# Reading the interface between a minibinder and an SRPBCC family protein

The starting design was a 73-residue minibinder with three helices, the first two of which lay against its target, an SRPBCC family protein from Actinomycetota.

Target sequence: MPSITVNVVLDASPEEVWADIENISTHPEWMEDAVSIAFTSDQQSGTGTEFDCATAIGPFRLTDHMEITSWVPAAEMGVRHVGLITGTGVFYLRPIGPAESATQTSFEWTERLIFPWWLGGPLGATAAKPVLRHVWRTNLKNLQQRYL

Starting binder sequence: DDRPFEELREPTRLILEIARQPGQAAFAYFLVGRLETAMAARYRGASPELRRRIRERIAGLRAIVREQLAREQ

Computed backbone of the complex, before any changes:
Amino acid sequence: MPSITVNVVLDASPEEVWADIENISTHPEWMEDAVSIAFTSDQQSGTGTEFDCATAIGPFRLTDHMEITSWVPAAEMGVRHVGLITGTGVFYLRPIGPAESATQTSFEWTERLIFPWWLGGPLGATAAKPVLRHVWRTNLKNLQQRYL
Amino acid sequence: DDRPFEELREPTRLILEIARQPGQAAFAYFLVGRLETAMAARYRGASPELRRRIRERIAGLRAIVREQLAREQ
């Protein structure tokens, strides 16, 4: 099962980054492929939160159904997504330097994708990898721009 | 023998969902073609009657998407 990992260093502590990203409704502000978010659960944060994400990559538009599967403040946010392409994604946050005084975060985004059998399965996923890696690296560059 | 039709439920739902999005009917039409090719390959060894029923179901999906494509033009 192919996975895609992208990384960036953010000029903010893990706690500051988390305070920003824990508000899921703001993800479209830095994720170019996330056009809009509509919550389908009563909760809007924490494990079990569900939402539909209108996704756009180039000329293509889809809706992904998303569920938060892990929620560890200042450390980890995980999702499962279902749509044309199914998969899991995780944001990992780690302090750079001593945790009690860190002013920077090592931010990692890992995605594991499952292409449906009728779209080539693992071969389809492998072929899409360079394009998706570029999109997600761009998203992390946008996230980086949010901090002074 | 319901297995092929159960397997078609989710791809059909996804293709129709895509077809309803503005400007996406052509992409949906392409995806119907991919689905048809994959189902034909998967059920190549099935009875002629089952293969015909599968083709008919996909032809119905294609017609719906083609109608949506026509509306976008």

Every structure and outcome here came from computation, and none was measured in an experiment.

Much of the binder's grip centred on one hydrophobic target loop. Binder residues Pro11 and Ile15 in helix 1, and Leu31, Leu35 and Ala38 in helix 2, surrounded the target's Trp118. The binder's Ala38, Met39 and Arg42 met target Trp117, while its Leu31 and Arg34 met target Leu119. Further along the interface, binder Phe27 rested against target Phe60 and Leu84, and binder Gln24 hydrogen-bonded to the backbone of target Arg61.

Each round made one or more swaps in the baseline, meaning the best binder so far.

## 1. p.Leu14Gln and p.Arg57His

The predicted consequence of p.Leu14Gln and p.Arg57His for complex formation was a gain. In helix 1, binder Leu14 had only grazed target Gly83 and Leu84; glutamine grazed these and Trp118 too. Binder Arg34 also settled against target Trp118. Position 57, in helix 3, had no lasting contact before or after. A polar amide may suit the loop backbone near target Gly83, but neither swap was tested alone. Both were carried forward.

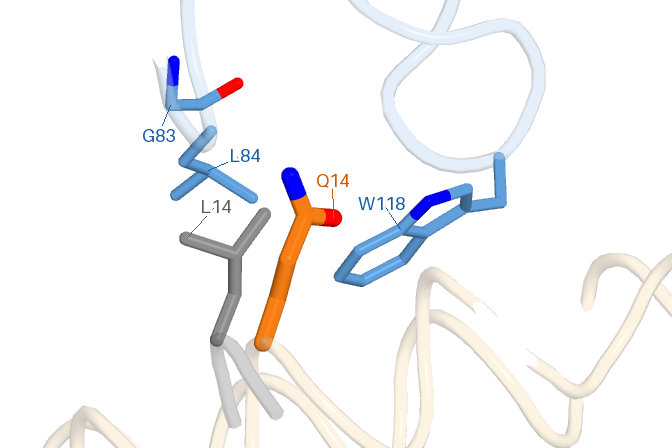
The p.Leu14Gln swap, with the old side chain in gray, the new one in orange, and target Gly83, Leu84 and Trp118 in blue. Here and below, any dashes link polar atoms that lie close in one sampled model; a bond that most other predictions lack is treated as absent in the text.

## 2. p.Glu7Gln and p.Pro11Asp

Predicted binding by the variant with p.Glu7Gln and p.Pro11Asp trailed that of the baseline. Binder position 7 lost its faint contact with target Trp117, while Asp11 stayed against target Trp118 and hydrogen-bonded to it. The binder's Gln14 and Gln24 gained hydrogen bonds to the target backbone, but its Phe27 left target Leu84. The new bonds may not have repaid the cost of placing a charge beside a hydrophobic loop. Neither swap was kept.

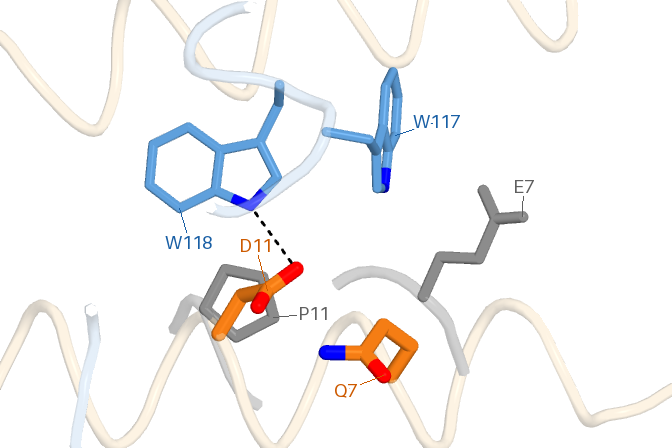
The p.Pro11Asp and p.Glu7Gln swaps beside target Trp117 and Trp118.

## 3. p.Ile15Glu and p.Gln24Trp

The binder with p.Ile15Glu and p.Gln24Trp was predicted to underperform the baseline by a wide margin. Binder Ile15 had leaned on target Trp118, and binder Gln24 on target Arg61. The variant could not be placed reliably, so its contacts were unknown. A carboxylate in a greasy patch or a bulky ring against the target strand could each have been responsible. Both swaps were dropped.

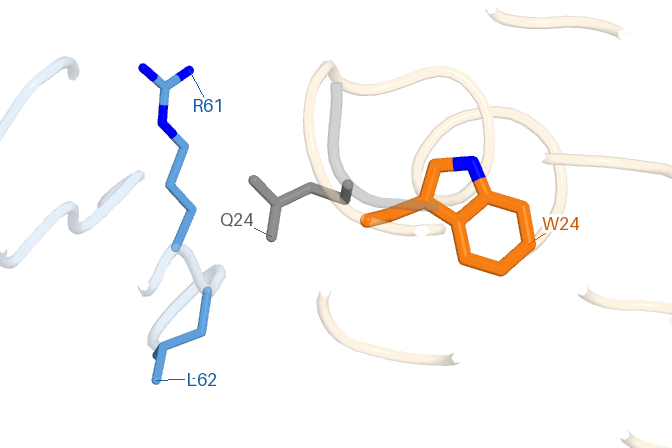
The p.Gln24Trp swap near target Arg61 and Leu62, with the variant overlaid on the baseline's pose.

## 4. p.Gln14Ala and p.Ile15Leu

With p.Gln14Ala and p.Ile15Leu, modelled recognition of the target was poorer. Alanine gave up the glutamine's light contacts with target Gly83, Leu84 and Trp118. Binder Leu15 still met target Trp118, but binder Arg34 no longer did. Either shorter reach at position 14 or altered branching at 15 might have loosened the fit. The baseline stood.

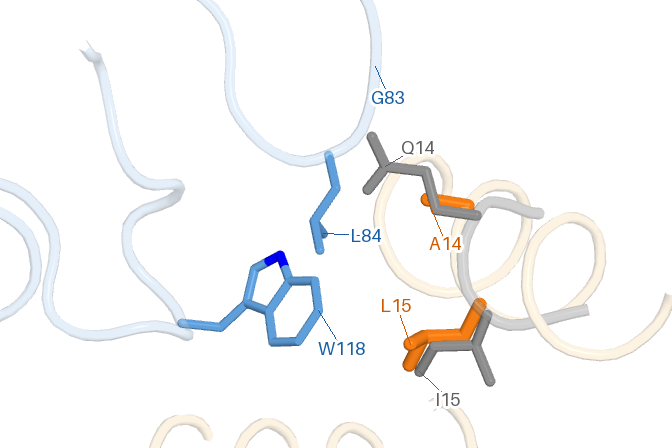
The p.Gln14Ala and p.Ile15Leu swaps with target Gly83, Leu84 and Trp118.

## 5. p.Ile15Lys and p.Leu35Tyr

For p.Ile15Lys with p.Leu35Tyr, the computed effect on complex formation was a large loss. Both original side chains had nestled against target Trp118, and no dependable pose emerged for the variant. As in round 3, a charge at binder position 15 was a suspect, though the larger tyrosine could also have crowded the tryptophan. Neither swap was retained.

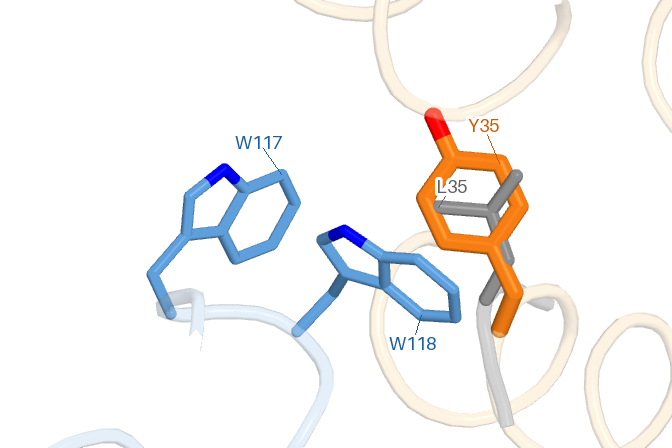
The p.Leu35Tyr swap near target Trp117 and Trp118, with the variant overlaid on the baseline's pose.

## 6. p.Gln14Phe and p.Gln21Leu

Expected binding by the variant with p.Gln14Phe and p.Gln21Leu fell short of the baseline's. Phenylalanine sat more firmly on target Gly83 and Leu84 than glutamine had. In the binder's loop, however, Gln21 had hydrogen-bonded to target Thr63, and leucine made no steady contact in its place. That loss may have outweighed the added packing, although the pairing left the cause open. Both were discarded.

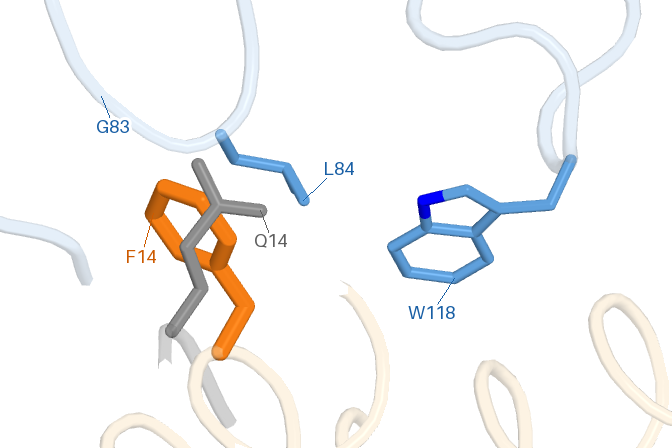
The p.Gln14Phe swap with target Gly83, Leu84 and Trp118.

## 7. p.Arg13Glu

The binder with p.Arg13Glu roughly matched the baseline in predicted binding. Neither side chain at this helix 1 position engaged the target, which probably explained why reversing the charge mattered so little. The swap was not adopted.

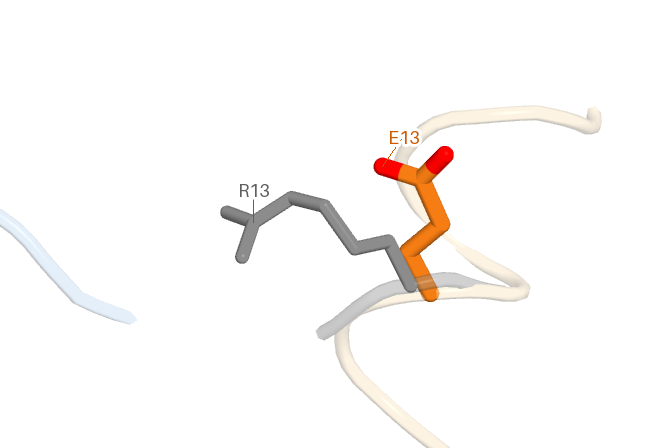
The p.Arg13Glu swap, with no target residue close enough to draw.

## 8. p.Ile18Ser

In the p.Ile18Ser variant, predicted recognition of the target was better. Binder Ile18 had only brushed target Leu84, and serine had no regular contact. The new interactions appeared elsewhere, as binder Gln24 packed against target Leu62 and hydrogen-bonded to Thr63. Removing bulk from helix 1 may have let the start of helix 2 settle onto the target strand. The swap joined the baseline.

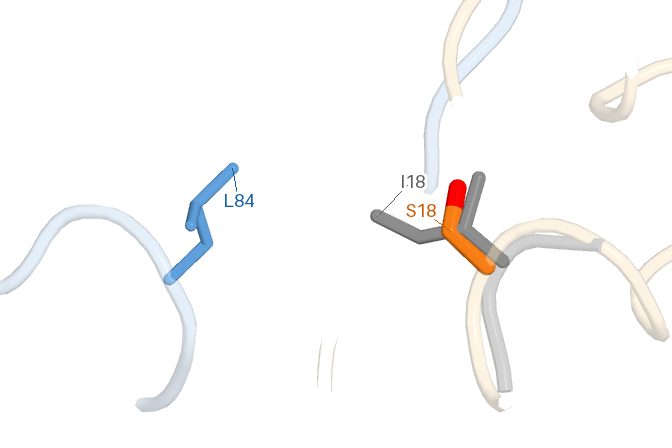
The p.Ile18Ser swap beside target Leu84.

## 9. p.Met39Ser

The modelled consequence of p.Met39Ser for complex formation was a loss. The long, nonpolar methionine in helix 2 had lain against target Trp117, which serine scarcely reached. Binder Leu8 and Leu35 picked up contact with that ring, while binder Leu31 lost target Leu119. The rearrangement apparently could not replace the methionine's packing, and Met39 stayed.

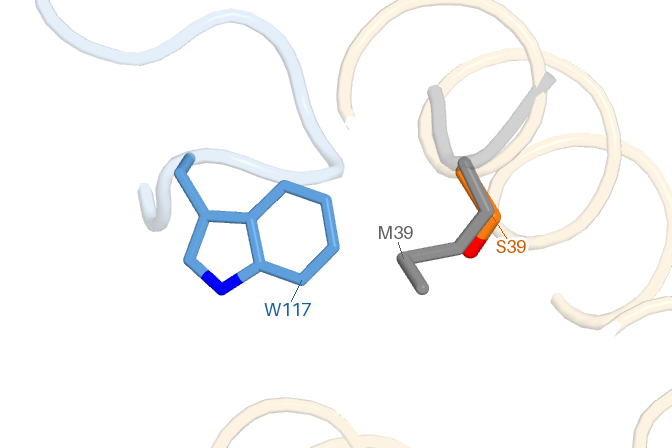
The p.Met39Ser swap beside target Trp117.

## 10. p.Pro11Asp

Computed binding by the p.Pro11Asp variant lagged far behind that of the baseline. Aspartate again kept the proline's contact with target Trp118 and added a hydrogen bond. Binder Gln14 gained target Gly83 and binder Phe27 gained target Arg61, but the binder's Phe27 and Leu31 both lost target Leu84. This time the swap stood alone, supporting the inference that partly burying a carboxylate here cost more than its hydrogen bond returned. Pro11 was retained.

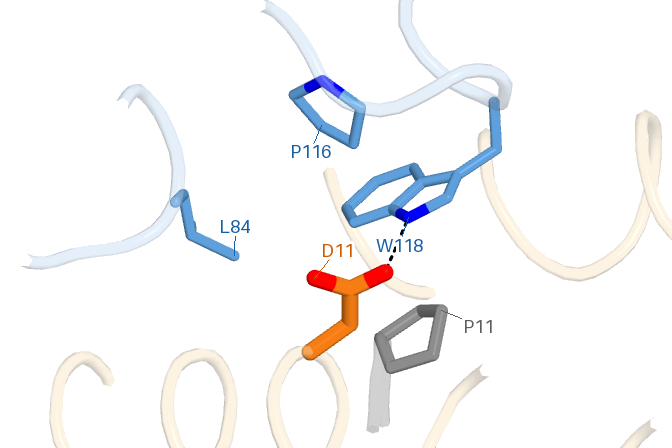
The p.Pro11Asp swap with target Leu84, Pro116 and Trp118.

## 11. p.Phe27Ser

The binder with p.Phe27Ser was predicted to outbind the baseline. In helix 2, phenylalanine had pressed against target Phe60, Leu62 and Leu84. Serine instead met target Phe60 and Arg61 and hydrogen-bonded to the Arg61 backbone. Binder Leu31 shifted from target Leu84 to Phe60, which binder Phe30 released. A small polar side chain plausibly allowed a close approach to the strand while satisfying a backbone group. The swap was carried forward.

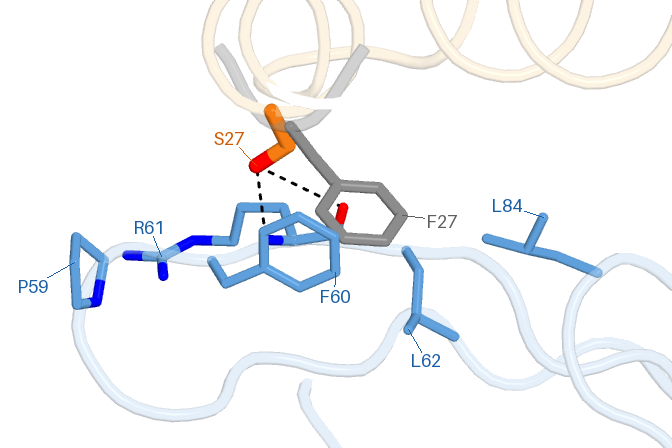
The p.Phe27Ser swap with target Pro59, Phe60, Arg61, Leu62 and Leu84.

## 12. p.Arg44Ala and p.Gly45Asp

With p.Arg44Ala and p.Gly45Asp, computed recognition of the target was essentially unchanged. Both positions lay in the binder loop after helix 2 and made no sustained target contact before or after. Neither swap was kept.

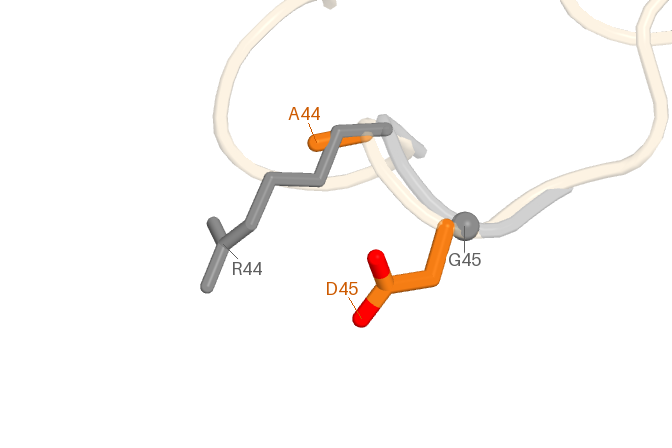
The p.Arg44Ala and p.Gly45Asp swaps, with no target residue near enough to show.

## 13. p.Ser27Tyr

For p.Ser27Tyr, the predicted effect on complex formation was a severe loss. Serine had fitted against target Phe60 and bonded to the Arg61 backbone, whereas the tyrosine variant had no trustworthy pose. Bulk alone was an incomplete explanation, since phenylalanine had been accommodated here. Tyrosine's extra hydroxyl may have found neither room nor a partner. Ser27 stayed.

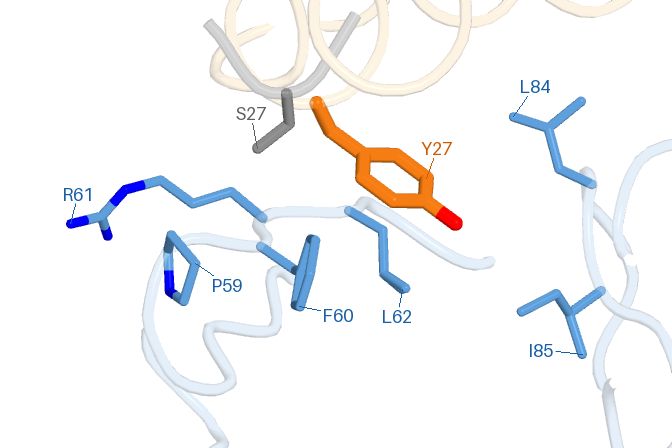
The p.Ser27Tyr swap with target Pro59, Phe60, Arg61, Leu62, Leu84 and Ile85.

## 14. p.Gly45Asp and p.Ile64Val

Modelled binding by the variant with p.Gly45Asp and p.Ile64Val resembled that of the baseline. Adding charge to the binder's loop and trimming a side chain in helix 3 left both positions without steady target contact, as before. The baseline was unchanged.

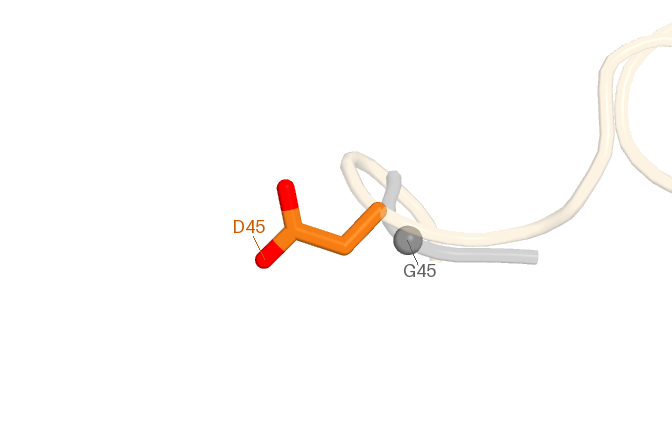
The p.Gly45Asp swap, with no target residue within drawing range.

## 15. p.Phe5Leu and p.Arg13Glu

The binder with p.Phe5Leu and p.Arg13Glu was expected to bind about as well as the baseline. Neither helix 1 position held on to the target in either form, in keeping with round 7. Both swaps were set aside.

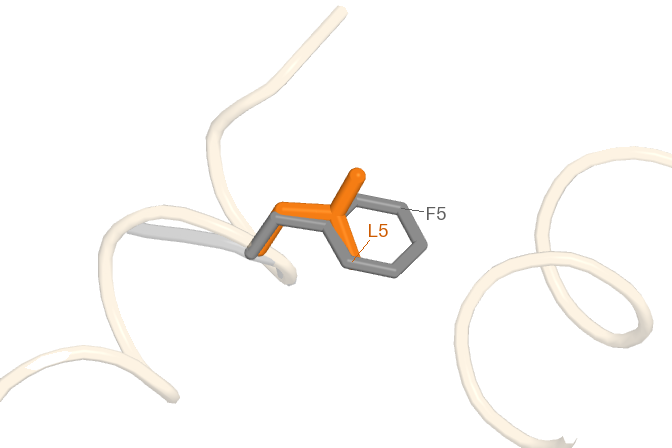
The p.Phe5Leu swap, with no target residue close enough to appear.

## 16. p.Phe5Leu

With p.Phe5Leu alone, predicted recognition of the target stayed about the same. Neither the ring nor the leucine made a persistent target contact, so the previous result probably did not conceal opposing effects. Binder Phe5 remained.

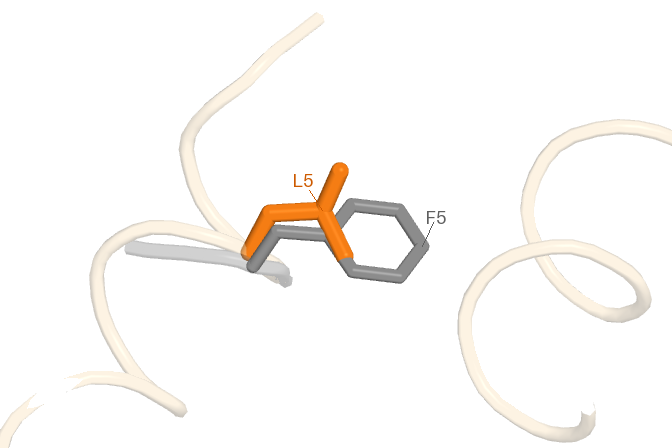
A close-up of p.Phe5Leu, with no target residue near enough to draw.

## 17. p.Gly23Ala and p.Gln24Leu

The computed consequence of p.Gly23Ala and p.Gln24Leu for complex formation was a large loss. Binder loop position 23 skimmed target Arg61 either way. Binder Leu24 still met target Arg61 but lacked the glutamine's packing with target Leu62 and its hydrogen bond to Thr63. Binder Ser27 also lost target Phe60, and binder Leu31 lost target Leu119. The missing amide offered a plausible explanation, but replacing glycine could also have strained the loop. Both swaps were rejected.

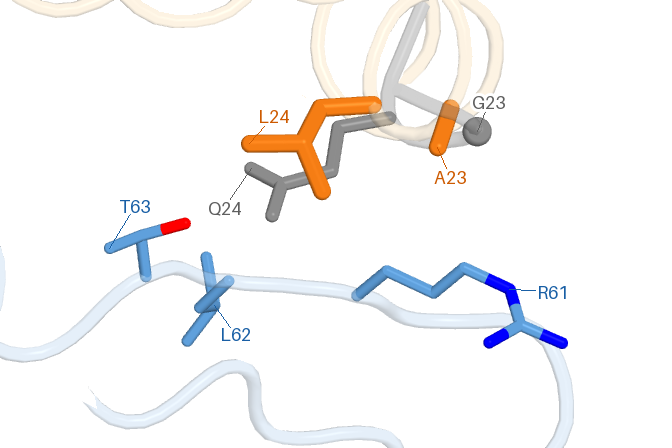
The p.Gln24Leu and p.Gly23Ala swaps with target Arg61, Leu62 and Thr63.

## What this target wants from a binder

The best design came from round 11 and combined p.Leu14Gln, p.Ile18Ser, p.Phe27Ser and p.Arg57His. Its predicted binding was far better than the starting design's, and its interface was modelled with confidence.

Final binder sequence: DDRPFEELREPTRQILESARQPGQAASAYFLVGRLETAMAARYRGASPELRRRIREHIAGLRAIVREQLAREQ

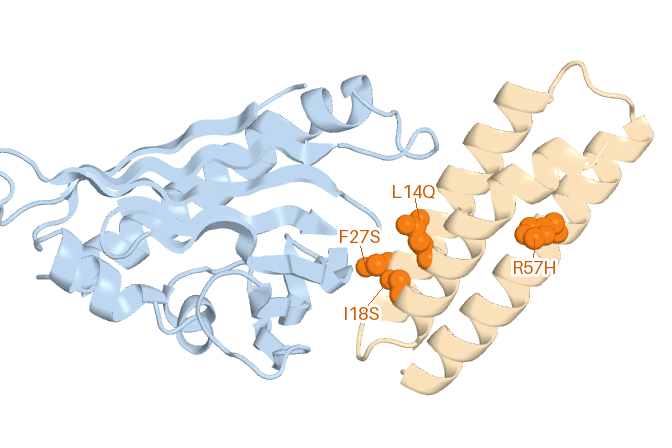
The whole final complex, with the target in pale blue, the binder in pale orange, and side chains that differ from the start as orange spheres.

Around the target's Trp117, Trp118 and Leu119, the predictions favored a largely nonpolar cradle, formed by binder Pro11, Ile15, Leu31, Leu35, Ala38 and Met39 and joined by Arg34 and Arg42. Single swaps argued against aspartate at position 11 and serine at 39. Charge at 15 and tyrosine at 35 also looked risky, though they were tested only in pairs.

Along the target strand from Phe60 to Thr63, the predictions favored hydrogen-bonding partners: binder Gln24 for target Thr63, and a small Ser27 for the target's Arg61 backbone. A small residue at binder position 18 also helped. Tyrosine at 27 fared very poorly, as did both pairs that put a hydrophobic residue at 24.

At the target's Gly83 and Leu84, the favored design used binder Gln14, which in the final model bonded to the glycine's backbone and packed against the leucine, although its contribution was never isolated. The swaps tried away from the interface, at binder positions 5, 13, 44, 45 and 64, offered no predicted advantage.